# Reshaping a minibinder against CRP

The target is the cAMP-activated global transcriptional regulator CRP.

Target sequence: MQTTPSIDPTLEWFLSHCHIHKYPSKSTLIHAGEKAETLYYLIKGSVAVLVKDEDGKEMILTYLSQGDFFGEAGLFEEGQLRSAWIKAKSPCEIAEISYKKFRQLIQVNPDILMHLSAQLARRLQNTSRQVSNLAFLDVTGRIAQTLLNLAKMPEAMTHPDGMQIKITRQEIGQMVGCSRETVGRILKMLEDQHLISAHGKTIVVYGTR

Starting binder sequence: HLSGMSRLERALVALTYRLLRLSGAMKSGDPEKIRRAERELRSVAKDLFGFTDEEADEAVENAKKHPIESY

All structures and binding effects here are computed, not measured.

## Design 1

What does E9->A, in the binder's first helix, do?

Result: The replacement is predicted to be neutral. Alanine removes a negative charge and generally suits a helix, but the model cannot place the binder reliably with either residue, so there are no contacts to compare. The starting sequence remains the working design.

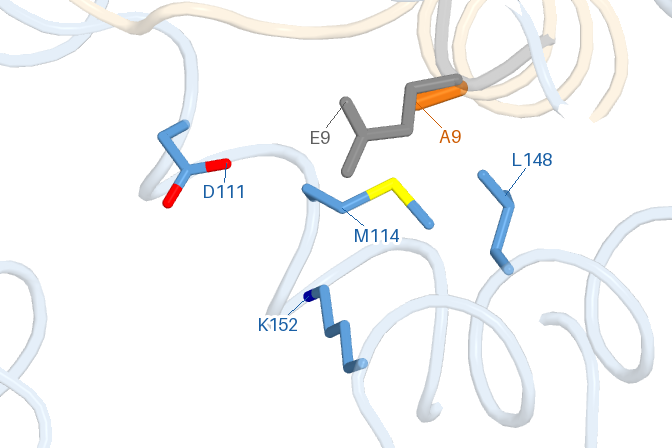
E9->A, with the old side chain in gray, the new one in orange and target residues D111, M114, L148 and K152 in blue. Here and below, any dashes link polar atoms that lie close in one sampled model; the description keeps to bonds found in a majority of the models.

## Design 2

How does the binder fare with E9->M + H66->R + E69->G?

Result: Predicted binding is weaker. The first helix and the C-terminal loop each lose an acid, and the loop gains an arginine. Neither version has a dependable placement on the target, so contacts cannot explain the decline. The working design stays as it is.

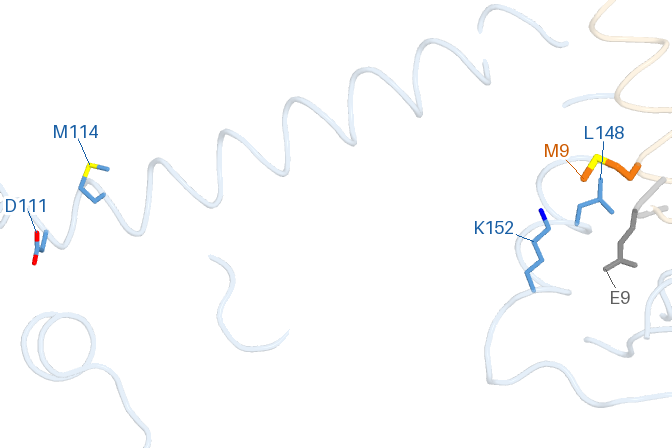
E9->M, shown with target residues D111, M114, L148 and K152.

## Design 3

What follows from Y17->M + L19->E + Y71->F, two replacements in the first helix and one at the C-terminus?

Result: This design is more likely to bind, by the model, and now takes up a defined position. Binder F71 rests against target V49 and T62, while its backbone hydrogen-bonds to the backbone of target G71, E72 and A73. Binder M17 meets target F76, and binder E19 lies near target D138, a potentially repulsive pairing.

Phenylalanine and methionine may suit these nonpolar contacts better than tyrosine with its hydroxyl, but no single replacement can be credited. All three enter the working design.

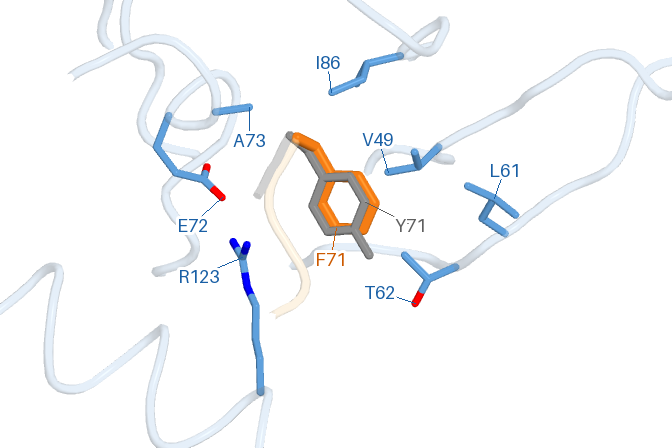
Y71->F among target residues including V49, T62, E72 and A73.

## Design 4

How does L8->W + R10->Q, early in the first helix, affect binding?

Result: Computed binding goes down sharply, and the binder no longer has a reliable placement. Binder L8 normally sits in a hydrophobic pocket formed by target A144, L147, L148, L190, L195 and V205, whereas binder R10 only grazes target T208. Tryptophan is plausibly too bulky for the pocket, though the glutamine may contribute. Neither is kept.

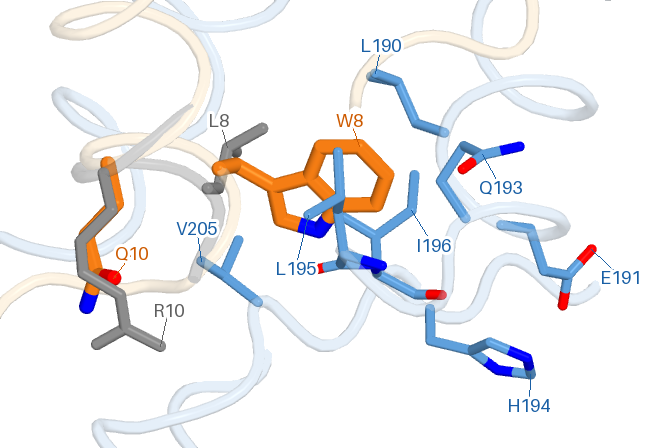
L8->W + R10->Q laid onto the earlier design's pose, with target residues including L190, H194, L195 and V205.

## Design 5

What is the effect of A59->G in the third helix?

Result: Predicted binding is stronger. Binder A59 presses against target L137, while glycine only brushes target A135 and L137. New contacts appear elsewhere: binder M5, M17 and L41 reach target D111, L113 and L137, respectively. Glycine usually costs helix stability, but removing the methyl group may let the binder settle better against the target. G59 is carried forward.

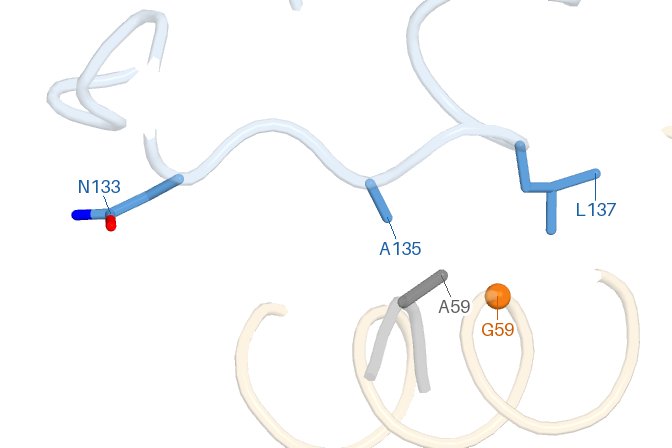
A59->G beside target N133, A135 and L137.

## Design 6

What happens with L8->F alone?

Result: The design is far less likely to bind, by the model, and its position becomes uncertain. In the working design, binder L8 nestles among target A144, L147, L148, L195 and V205. Phenylalanine is also hydrophobic, so the likely problem is the size and shape of its rigid ring, a reading that fits the tryptophan in design 4 too. L8 stays.

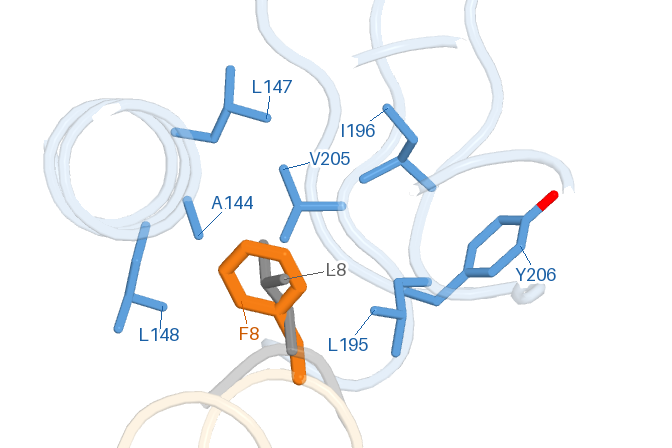
L8->F with target residues including A144, L147, L148, L195 and V205.

## Design 7

Does E69->D, in the C-terminal loop, change the prediction?

Result: Computed binding is about the same. The backbone of binder E69 hydrogen-bonds to target R123, whereas the shorter aspartate, with the same charge, makes only glancing contact with target E72 and R123. That hydrogen bond seems to count for little here. The working design retains E69.

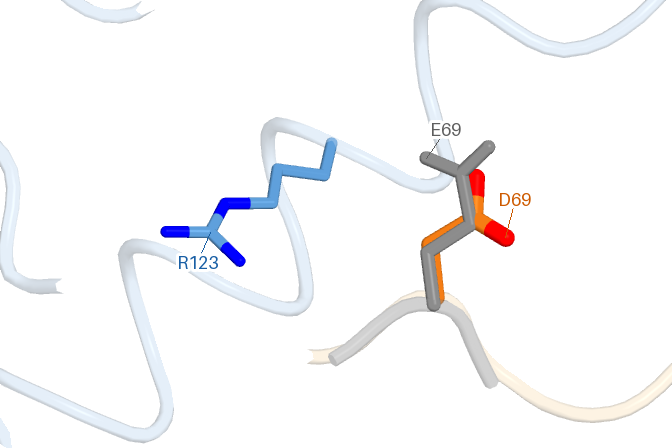
E69->D next to target R123.

## Design 8

What comes of L12->H + L15->W, midway along the first helix?

Result: The pair is predicted to be strongly deleterious, leaving no trustworthy bound arrangement. Beforehand, binder L12 lies against target G141, A144, Q145 and L148, and binder L15 against target L137. Histidine brings polarity and tryptophan brings bulk, and either could spoil a close fit. Both leucines are retained.

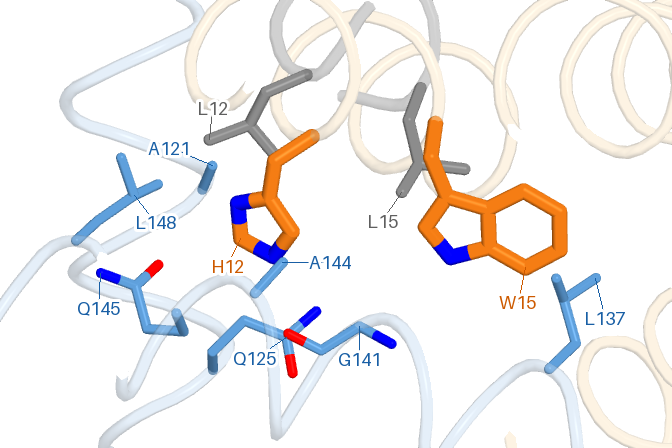
L12->H + L15->W with target residues including L137, G141, A144, Q145 and L148.

## Design 9

How does the model respond to K33->R + F51->V, in the second helix and the loop after it?

Result: Computed binding goes up. Binder R33 preserves the lysine's salt bridge to target E77, though not its hydrogen bond to the backbone of target E78. Binder V51 still touches target F136 and M189, but gives up the phenylalanine's contacts with target L137 and T140.

Binder A45 now reaches target L137, and binder E58 meets target A135 and hydrogen-bonds to the backbone of target F136. The contacts that binder M5 and L41 gain in design 5 disappear. The smaller valine may let neighboring helices reseat, although its effect is not isolated. Both replacements join the working design.

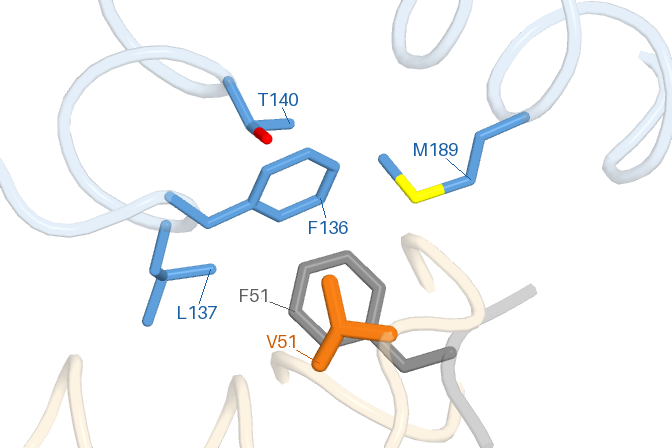
F51->V with target F136, L137, T140 and M189.

## Design 10

What does L15->K + F49->L, spanning the first two helices, do?

Result: Predicted binding is much weaker. Binder K15 trades the leucine's nonpolar contact with target L137 for a salt bridge to target D138. Binder L49 keeps the contact with target T140 but loses target L190. The binder shifts and, despite some new contacts, its L12 leaves target G141 and L148 and its A45 leaves target L137. The salt bridge apparently cannot repay the lost hydrophobic packing. Both replacements are dropped.

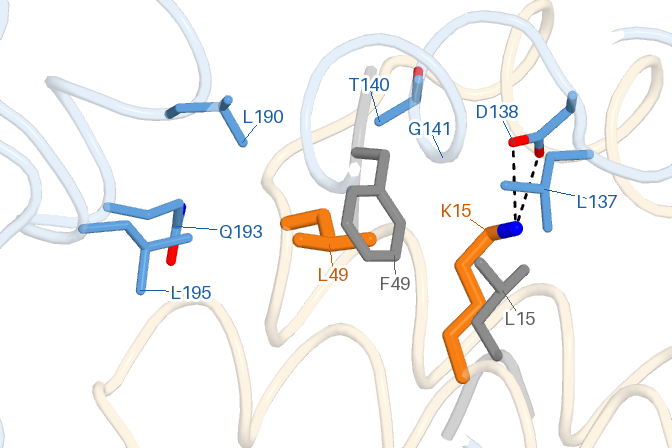
L15->K + F49->L with target residues including L137, D138, T140 and L190.

## Design 11

Does G4->S + S70->L, in the loops at either end of the binder, make a difference?

Result: The combination is predicted to be neutral. Unlike the glycine, binder S4 lightly touches target D111 and T208. Binder L70 adds target E72 and F76 to the serine's contact with target A73, and binder A11 reaches target L195. Extra contacts alone do not guarantee stronger predicted binding, and the working design is unchanged.

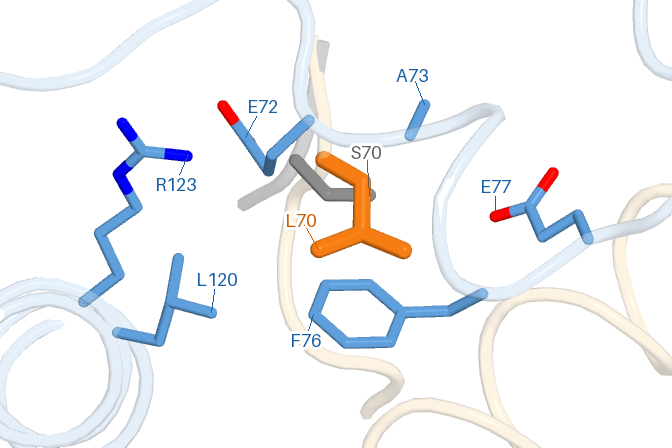
S70->L with target residues including E72, A73 and F76.

## Design 12

What is the outcome of E9->T + L48->F, in the first and second helices?

Result: Computed binding goes down steeply. Binder T9 keeps the glutamate's contacts with target M114 and L148, while shedding both a salt bridge to target K152 and a likely repulsion from target D111. Binder position 48 only skims target Q193 and L195 with either residue. These modest changes do not explain so large a drop, though threonine's low helix propensity might contribute. Neither replacement is adopted.

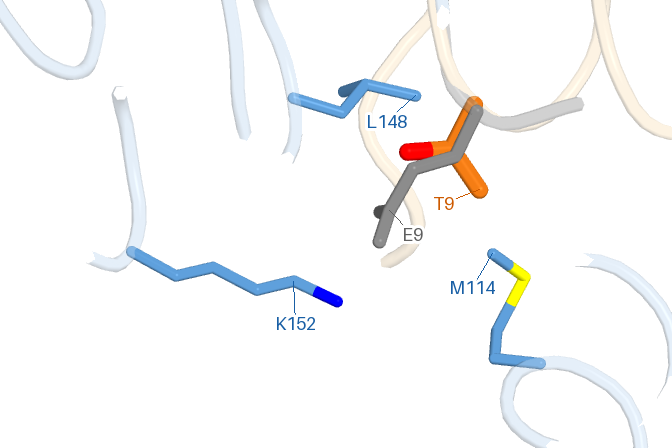
E9->T with target M114, L148 and K152.

## Design 13

Where does E9->H + R33->G, in the same two helices, leave the binder?

Result: It is about as likely to bind as before, by the model. Binder H9 touches only target L148, and binder G33 has no consistent partner, so the salt bridges to target K152 and E77 both vanish. They may matter little, or be offset by relief of the repulsion from target D111 and a new contact between binder L8 and target L190. The working design stands.

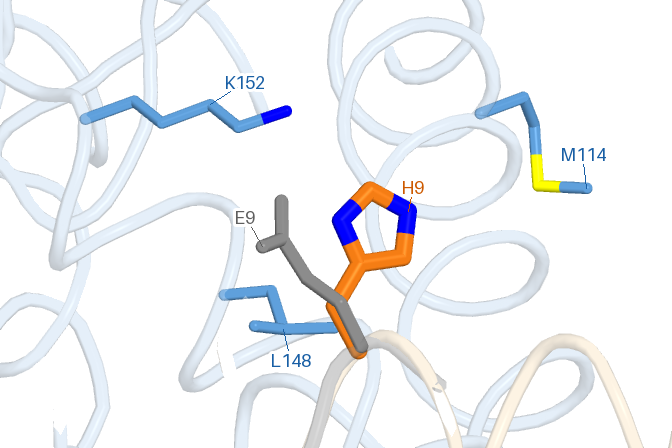
E9->H with target M114, L148 and K152.

## Design 14

How does L12->E + L20->V + S70->F, in the first helix and the C-terminal loop, turn out?

Result: Predicted binding is far weaker, and the model cannot settle on a placement. In the working design, binder L12 covers target G141, A144, Q145 and L148, while binder L20 and S70 touch target F76 and A73, respectively. Burying a charge at binder position 12 is a plausible cause, in line with design 8, but neither design tests that position alone. All three are discarded.

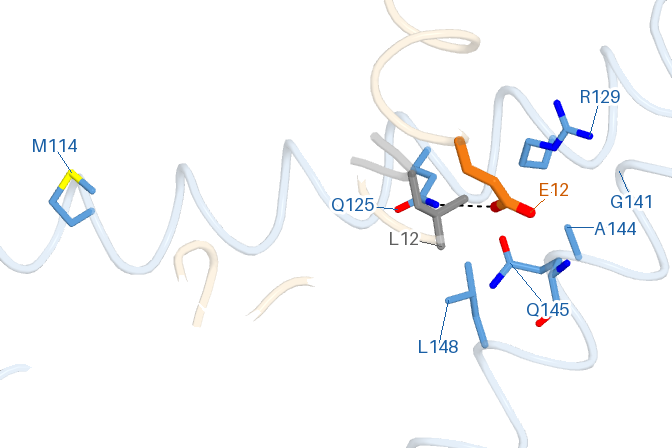
L12->E with target residues including G141, A144, Q145 and L148.

## Design 15

What about R21->N + P67->L, also in the first helix and the C-terminal loop?

Result: Together they are predicted to be highly deleterious. Binder R21 leans on target F76, a contact the shorter asparagine does not maintain. Binder position 67 has no lasting target contact either way, though proline may hold the loop in shape. The binder moves, making some new contacts but pulling its L12 away from target G141, Q145 and L148. Either replacement could be responsible, and neither is kept.

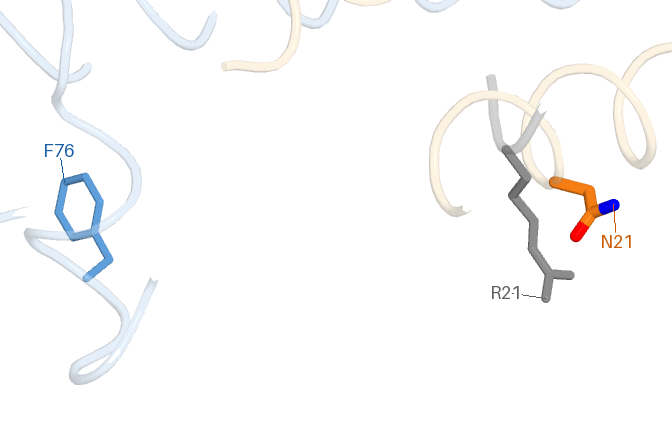
R21->N beside target F76.

## Design 16

What does E9->A + S43->A, in the first and second helices, bring?

Result: The design is more likely to bind, by the model. Binder A9 retains contact with target L148, loses target M114 and the K152 salt bridge, and no longer sets a negative charge near target D111. Binder position 43 stays off the interface. Elsewhere, binder L8 and A11 gain target L190 and L195, respectively, and binder T16 hydrogen-bonds to target S117.

Charge relief alone seems insufficient, since threonine and histidine offer it too, so alanine's preference for helices may help at either position. E9->A is predicted to be neutral in design 1, but that binder lacks a defined placement, so the credit here remains undivided. Both replacements are kept.

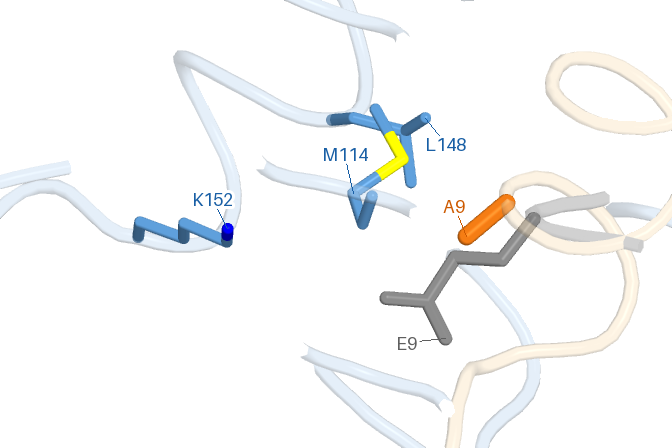
E9->A with target M114, L148 and K152.

## What the predictions favor

Design 16 is the best overall, with a confidently modelled interface and far stronger predicted binding than the start. It carries E9->A + Y17->M + L19->E + K33->R + S43->A + F51->V + A59->G + Y71->F.

Final binder sequence: HLSGMSRLARALVALTMRELRLSGAMKSGDPERIRRAERELRAVAKDLFGVTDEEADEGVENAKKHPIESF

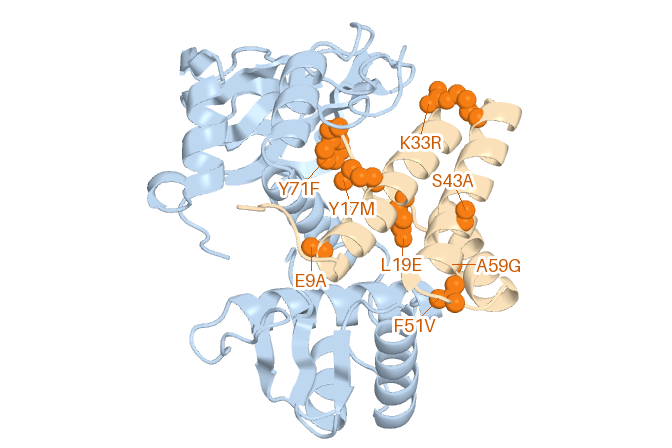
The final complex, with the target in pale blue, the binder in pale orange and side chains that differ from the start as orange spheres.

The predictions favor an aliphatic face on the binder's first helix: L8 in the target pocket around L147, L148 and L195, L12 against target G141 and A144, and L15 on target L137. The evidence is clearest for L8. Further along, the long side chains of binder M17 and R21 reach target F76.

At the C-terminus, binder F71 combines nonpolar packing with backbone hydrogen bonds to target G71 through A73. Elsewhere, the favored binder has aromatic F49 on target T140 and L190, compact V51 on target F136 and M189, and small residues at positions 9 and 59.

The predictions argue against aromatic rings at binder position 8. Less certainly, because those replacements come in groups, they disfavor polar residues at 12, charge or bulk at 15, and shorter side chains at 21 or 49. Preserving the hydrophobic fit appears to matter more than adding salt bridges or peripheral contacts.